Mutating a minibinder against an Agenet domain-containing protein

The target, from an Agenet domain-containing protein of Pentapetalae: MGFCRGDVVEVASKEDGFVGSYYEAIVVCQPLKKDYIVQYKTLLKDDLSGPLTEFVTVSELRPVPPEIPVSGFSLNDEVDAFDNDGWWVGKITGKIGANYIVYFETSEDECAYTISDLRVHQDWIDGE

The starting minibinder, 94 residues long: DLVVALIKQRFEEDPDFKRYFLEALRESEEPFDYSGIKKRMKKRIKAEGAPPERMKEYRSNFLKVWRLLKRRYKDYSEEEKRRAKARLLEELER

Folding the sequences together gives this model.
């Protein structure tokens, strides 16, 4: 089970305030058996000199999940909402017009998203 | 200060966010209290009747500013954070 240089992956954030998010990155190299260096697609270094690179463990990585087409969502569906350049795990709690209301347990807030900003939440388990 | 510049850029792009964030930051007794600042902003935004689409934008801007502040002051003591908050408010209101 592993990733190669150039693979597009998603990194599960462990940073306080961002738990429950996944950010797209590209694998740069594998310096150790279970460790990788990745370069984020949109996150920048603190000094803005370029894309952020980070040493991560394999447990924080997953492949970009396969696209699952849907025409809509139902109450209590688990979804990922695209926000702040990342995917945030939430749950459908309502709908107002064309907007779905998504609750984010990790930040205890609700926001409205159109279906184009949502995807079916998928869990990554070893070998799956 | 790079952090101040980046926050001011968010403020220029969304002046309503600027007002909500600064009012909440000023009213918070604890320095850089994520949940408290967010709660105060949400209360004010809801009272002014912001449409649901604007709530997404405010959440996104708040997260961007929070990441900057958390990283900038991660190693500060509580006392240092209080002084940093006061200085930050002075610079942002300029």
């Amino acid at each position: 089970m592993g990733f190669c240089r150039g693979d597009v992956v998603e990194v599960a954030s462990k940073e306080d305030g961002f738990v429950g998010s996944y950010y797209e990155a590209i694998v740069v190299c594998q310096p150790l058996k279970k460790d990788y260096i990745v370069q984020y697609k949109t996150l920048l270094k603190d000094d803005l000199s370029g894309p952020l690179t980070e040493f991560v463990t394999v447990s924080e990585l997953r492949p970009v999940p396969p696209e699952i087409p849907v025409s809509g969502f139902s109450l209590n569906d688990e979804v990922d909402a695209f926000d702040n350049d990342g995917w945030w795990v939430g749950k459908i709690t309502g709908k107002i017009g064309a907007n779905y209301i998504v609750y984010f347990e990790t930040s205890e807030d609700e926001c409205a998203y159109t279906i184009s900003d949502l995807r079916v939440h998928q869990d990554w388990i070893d070998g799956e | 200060d790079l952090v101040v510049a980046l926050i001011k850029q968010r403020f220029e792009e969304d002046p309503d966010f600027k007002r909500y964030f600064l009012e909440a930051l000023r009213e918070s007794e604890e320095p850089f209290d994520y949940s408290g600042i967010k709660k105060r902003m949400k209360k004010r935004i809801k009272a002014e009747g912001a449409p649901p689409e604007r709530m997404k934008e405010y959440r996104s801007n708040f997260l961007k500013v929070w990441r900057l502040l958390k990283r900038r002051y991660k190693d500060y003591s509580e006392e240092e954070k209080r002084r940093a908050k006061a200085r930050l408010l002075e610079e942002l209101e300029r």

The target's site combines strands and loops, with aromatic residues (Phe18, Trp88, Phe104, Tyr113) among acidic ones (Glu15, Asp46, Asp83, Asp109) and the polar Asn84. The binder meets it mainly through helix 4, with help from helices 1 and 3.

Each trial mutates the best design so far, called the reference, and is judged against it. All structures and binding effects here are computed and would need experiments to confirm them.

Trial 1. Q: If Pro52Ile is adopted, is it worth keeping? A: Yes, predicted binding improves. On helix 4, proline only grazes target Ala112, while isoleucine also brushes Ile101 and Glu110. Its longer hydrophobic reach may help, though these contacts are light. This becomes the reference.

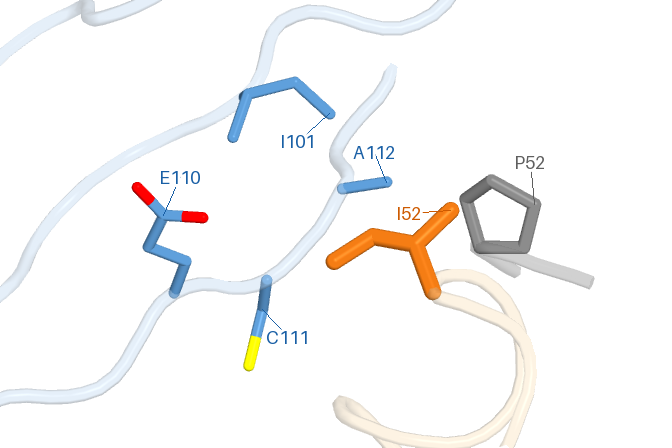
Pro52Ile, with the old side chain gray, the new one orange, and target Ile101, Glu110, Cys111 and Ala112 blue. Throughout, dashed lines are the polar contacts of just the one model drawn; the discussion ignores those that don't recur across predictions.

Trial 2. Q: Say we build Met55Ile/Arg71Lys into helix 4. Gain, loss, or no real change? A: A large predicted loss. The variant cannot be placed reliably on the target. In the reference, Met55 skims target Glu110 and Cys111, while Arg71 forms a salt bridge with target Asp46 and a hydrogen bond to the Leu44 backbone. Lysine may be unable to do both, but either mutation could be responsible.

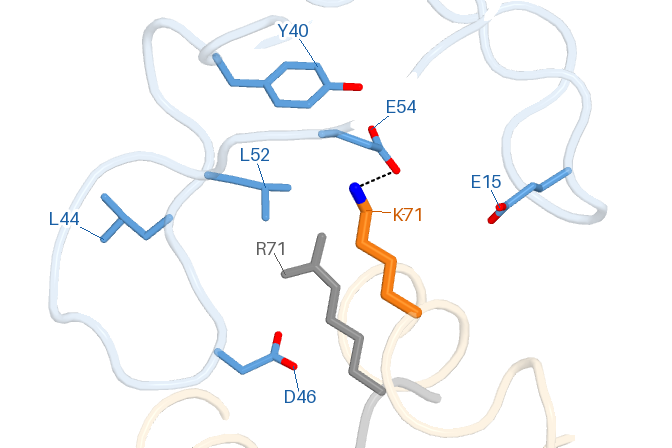
Arg71Lys near target Glu15, Leu44 and Asp46.

Trial 3. Q: Might Lys70Gln be expected to bind more poorly? A: No, it should bind better. Lysine, on helix 4, rests against target Glu15, whereas glutamine just reaches Asp16. That hardly explains the gain, although binder Trp66 now also settles against target Phe18. Gln70 joins the reference.

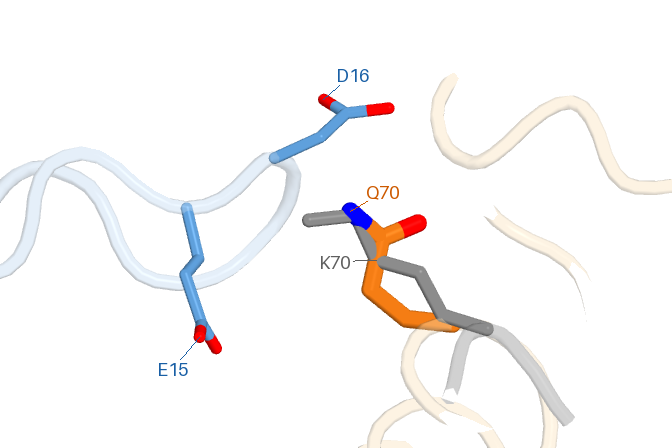
Lys70Gln beside target Glu15 and Asp16.

Trial 4. Q: Does Lys56Phe/Leu63Ile improve or worsen binding? A: It is predicted to worsen it greatly. No dependable bound structure emerges. In the reference's helix 4, Lys56 lies against target Tyr113 and pairs with Asp117, while Leu63 nestles among target Phe18, Asn84 and Trp88. A rigid ring at 56 or altered branching at 63 could spoil the fit.

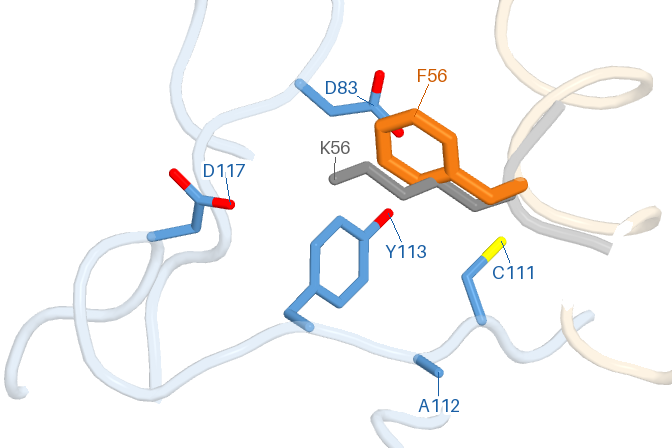
Lys56Phe near target Asp83, Tyr113 and Asp117.

Trial 5. Q: True or false: Ile52Trp costs the binder some binding. A: True, and the computed cost is large. Isoleucine lightly touches target Ile96, Ile101, Glu110 and Ala112, but tryptophan leans on Glu110 alone. Binder Leu6 gains contact with target Leu48, yet binder Lys42 and Ser60 lose hydrogen bonds to target Ser107 and Asn84. The bulky ring may shift the whole binder.

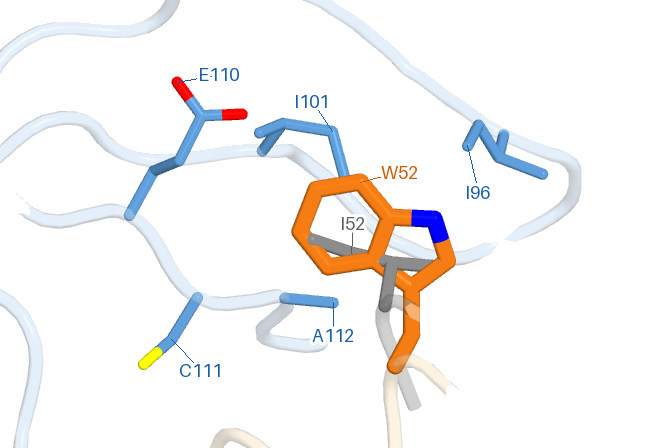
Ile52Trp with target Ile96, Ile101, Glu110 and Ala112.

Trial 6. Q: Would Leu2Phe/Arg59Tyr be worth keeping? A: No, predicted binding falls steeply. The binder's placement becomes uncertain. In the reference, Leu2 on helix 1 touches target Leu48, and Arg59 on helix 4 bridges target Asp83 and Asp109 while lying against Trp88, Phe104 and Cys111. Tyrosine brings no positive charge to this acidic, aromatic pocket, a likely cause that the paired trial cannot prove.

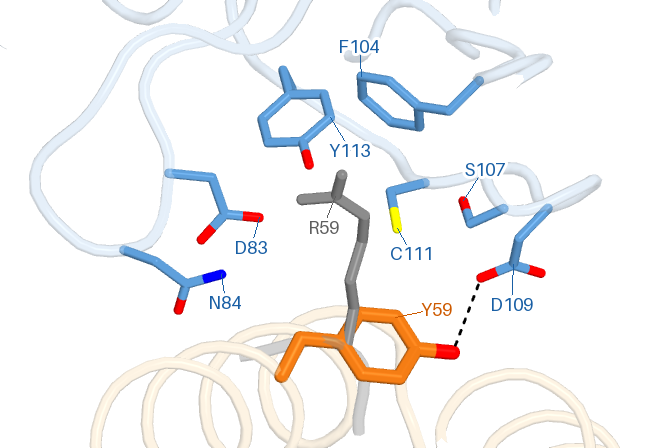
Arg59Tyr among target Asp83, Phe104, Asp109 and Cys111.

Trial 7. Q: Suppose we introduce Lys56Ala/Lys64Ser on helix 4. Gain, loss, or little change? A: A predicted gain. Ala56 gives up the salt bridge to target Asp117 but keeps Tyr113 and adds Cys111. Ser64 hydrogen-bonds to target Asn84, which lysine only grazed. Binder Lys42 and Arg67 gain salt bridges to target Asp109 and Glu15, though binder Trp66 leaves target Phe18. Shorter side chains may seat the helix better. Both mutations enter the reference.

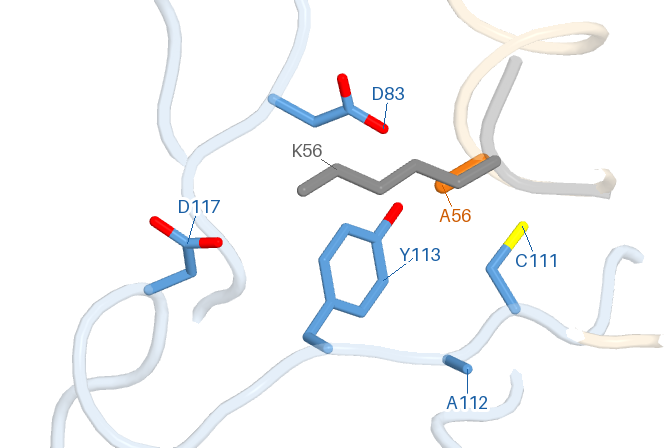
Lys56Ala near target Cys111, Tyr113 and Asp117.

Trial 8. Q: Should we expect Arg71Phe to bind more poorly? A: Yes, much poorer binding is expected. Phenylalanine still touches target Asp46 but loses the salt bridges to Glu15 and Asp46 and the hydrogen bond to the Leu44 backbone. Binder Gln70 also loses its hold on target Glu15. This acidic patch seems to need more than packing.

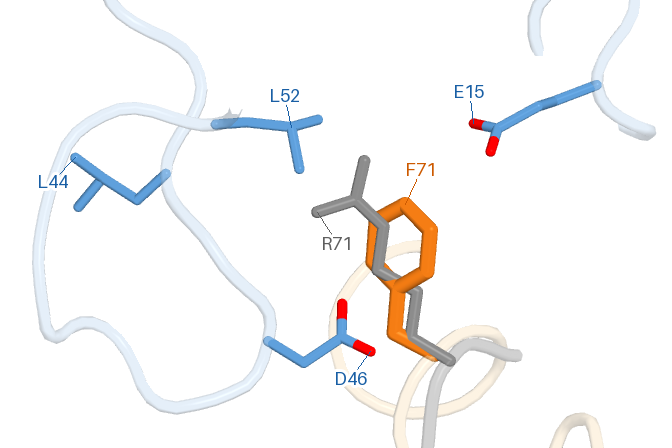
Arg71Phe beside target Glu15, Leu44 and Asp46.

Trial 9. Q: Can you tell whether Ser64Lys/Gln70Arg improves or worsens binding? A: It worsens modelled binding. Restoring Lys64 removes the hydrogen bond to target Asn84. Arg70 touches target Glu15 without the hydrogen bond that Gln70 makes in this reference. Extra positive charge apparently does not guarantee a better fit to an acidic surface.

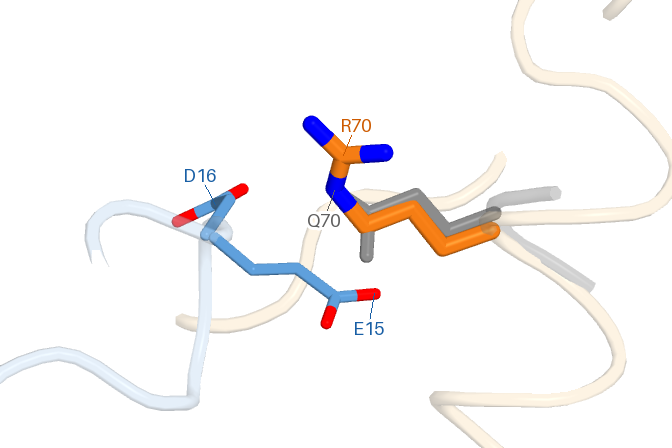
Gln70Arg beside target Glu15 and Asp16.

Trial 10. Q: True or false: Leu25Phe sacrifices some binding. A: False, predicted binding stays about the same. Neither side chain at this helix 2 position steadily touches the target. Elsewhere, binder Trp66 regains target Phe18 while binder Gln70 and Arg71 shed some contact. The reference stands.

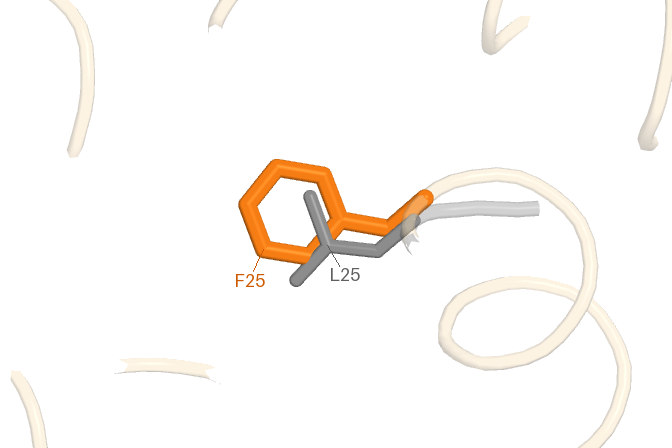
Leu25Phe, with no target residue near enough to draw.

Trial 11. Q: If we adopt Ser60Ala/Gln70Val, is it worth keeping? A: No, computed binding declines. On helix 4, Ala60 keeps the backbone hydrogen bond to target Asn84 but loses the side-chain one, and Val70 cannot bond to target Glu15. Binder Lys42 also loses its salt bridge to target Asp109. Either missing polar group could matter.

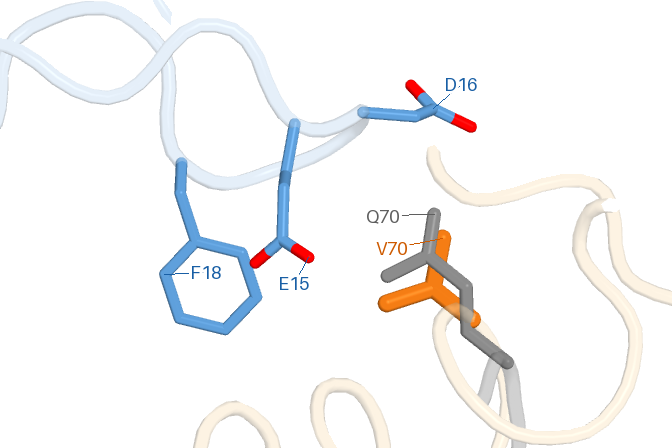
Gln70Val near target Glu15, Asp16 and Phe18.

Trial 12. Q: Say we put Trp66Arg/Arg67Met into helix 4. Gain, loss, or no real change? A: A predicted loss. Position 66 moves its hydrogen bond from the backbone of target Asp16 to that of Gly17. Met67 keeps target Phe18 but loses Leu43 and the Glu15 salt bridge. New hydrogen bonds from binder Arg59 and Ser60 apparently do not compensate.

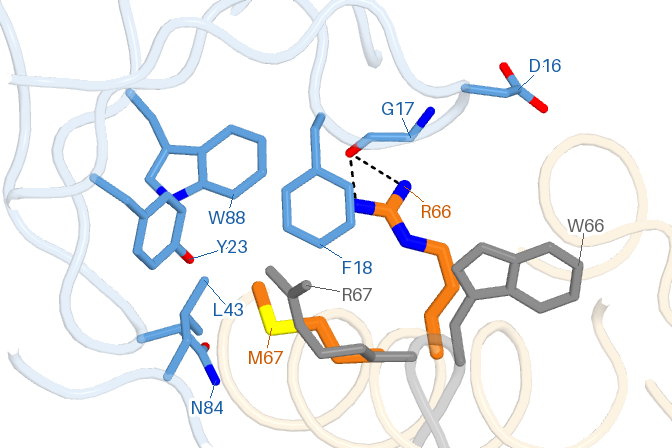
Trp66Arg/Arg67Met with target Asp16, Gly17, Phe18 and Leu43.

Trial 13. Q: Might Lys38His/Ser64Asn bind more poorly? A: No, similar binding is expected. On helix 3, His38 replaces a salt bridge to target Asp109 with a hydrogen bond and packing, while Asn64 preserves the bond to target Asn84. Binder Lys42 and Arg67 lose salt bridges, perhaps offset by the added packing. Neither mutation is kept.

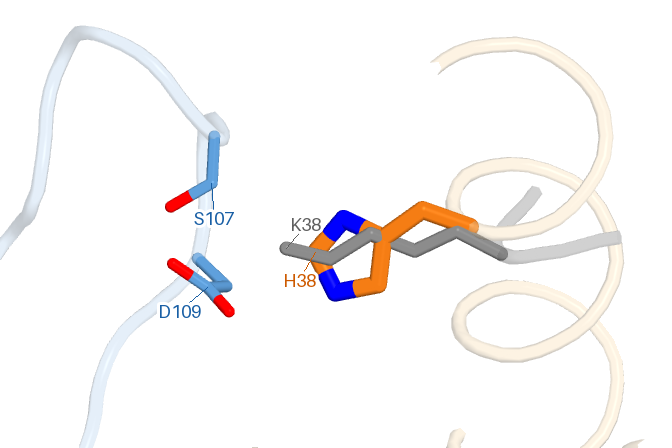
Lys38His beside target Ser107 and Asp109.

Trial 14. Q: Does Ala56Phe/Gln70Arg help or harm binding? A: It harms predicted binding severely. No trustworthy complex results. The pair replaces alanine's fit against target Cys111 and Tyr113 and glutamine's bond to target Glu15. Both variants containing Phe56 fare very badly, which suggests crowding, although neither tests it alone.

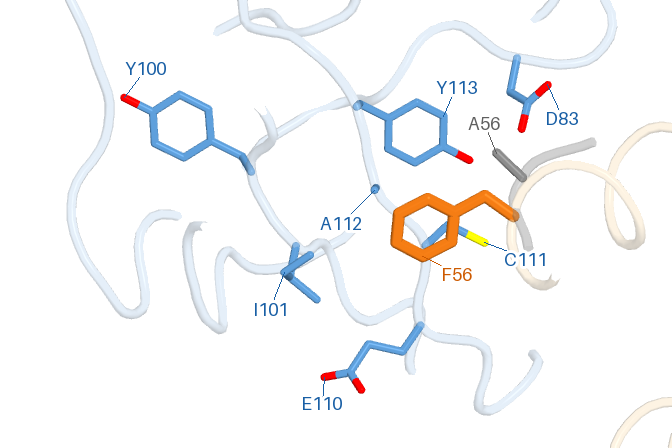
Ala56Phe laid onto the earlier design's pose, near target Asp83, Cys111 and Tyr113.

Trial 15. Q: True or false: Leu6Ile/Ser60Ile gives up some binding. A: True, a great deal by prediction. The bound arrangement is left in doubt. In the reference, Leu6 on helix 1 meets target Leu48, and Ser60 bonds to target Asn84. Ile60 removes a hydroxyl and adds branched bulk, a plausible cause, though Ile6 may contribute.

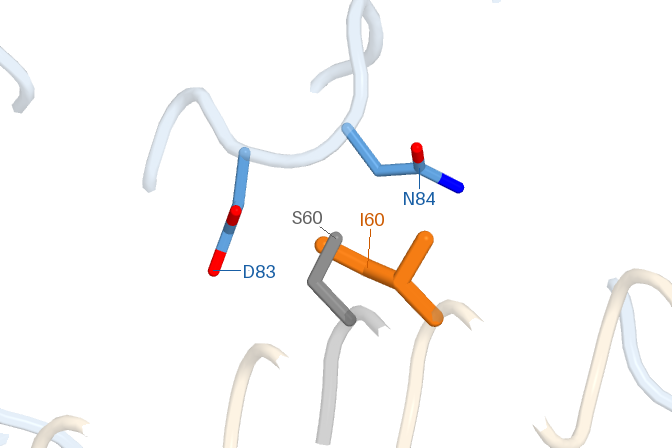
Ser60Ile beside target Asp83 and Asn84.

Trial 16. Q: Is Tyr20Phe worth adopting? A: Not especially, since modelled binding barely changes. This helix 2 position makes no lasting target contact with or without its hydroxyl. The reference keeps tyrosine.

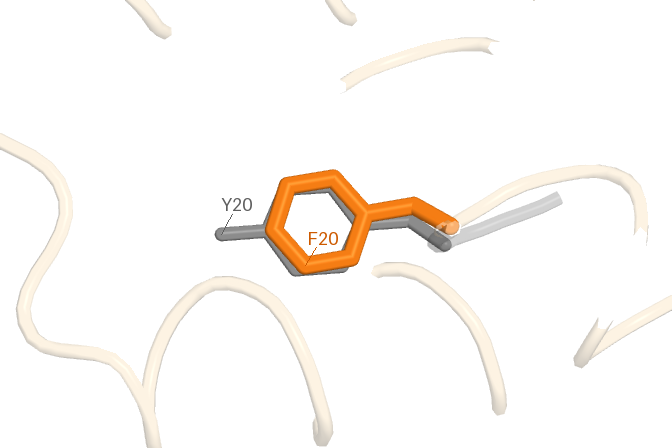
Tyr20Phe, with no target residue within drawing range.

Trial 17. Q: Suppose we make Tyr34Phe/Ala56Gln. Gain, loss, or little change? A: A predicted gain. Gln56 keeps contact with target Tyr113 and adds a hydrogen bond to Asp83. On helix 3, position 34 lets go of target Gly17, while binder Trp66 now lies against target Asp16, Gly17 and Phe18. The flexible amide, the repacking against that loop, or both may explain the gain. Both mutations are kept.

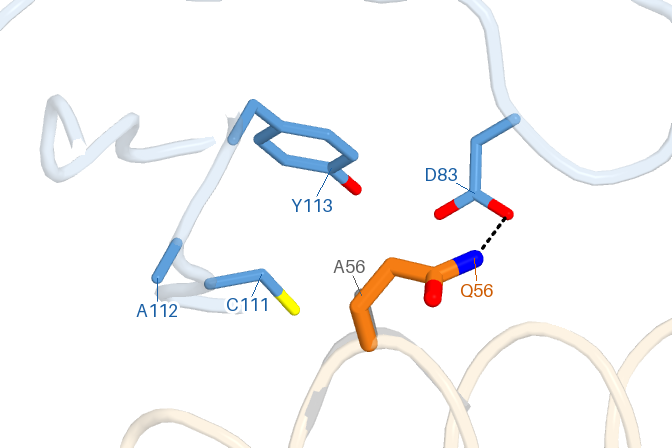
Ala56Gln near target Asp83, Cys111 and Tyr113.

The best design carries Tyr34Phe/Pro52Ile/Lys56Gln/Lys64Ser/Lys70Gln and is predicted to bind far better than the start, with a confidently modelled interface.

Its sequence: DLVVALIKQRFEEDPDFKRYFLEALRESEEPFDFSGIKKRMKKRIKAEGAPIERMQEYRSNFLSVWRLLQRRYKDYSEEEKRRAKARLLEELER

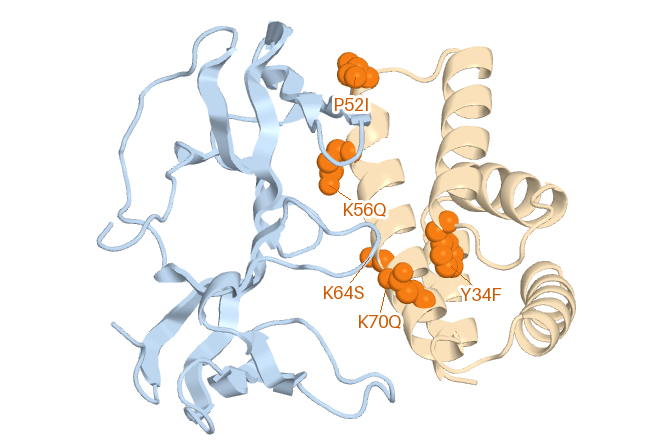
The final complex, target pale blue and binder pale orange, with side chains that differ from the start as orange spheres.

What does this target want from a binder? The predictions favor an interface carried by helix 4, with arginines where they can pair with target acids: Arg59 with Asp83 and Asp109, Arg67 with Glu15, and Arg71 with Glu15 and Asp46. Of these arginines, only Arg71 is tested alone. Binder Leu63 and Trp66 supply hydrophobic packing around target Phe18, while binder Lys38 and Lys42 reach target Asp109 from helix 3.

Between these anchors, the predictions favor neutral polar side chains on the binder: serine at 60, serine or perhaps asparagine at 64, and glutamine at 56 and 70. At 52 they prefer a medium-sized hydrophobe, isoleucine. They argue against Trp52 and Phe71 and, less certainly because the mutations come in pairs, against a ring at 56, branched bulk at 60, lysine at 64, and replacing Arg59 or Arg67.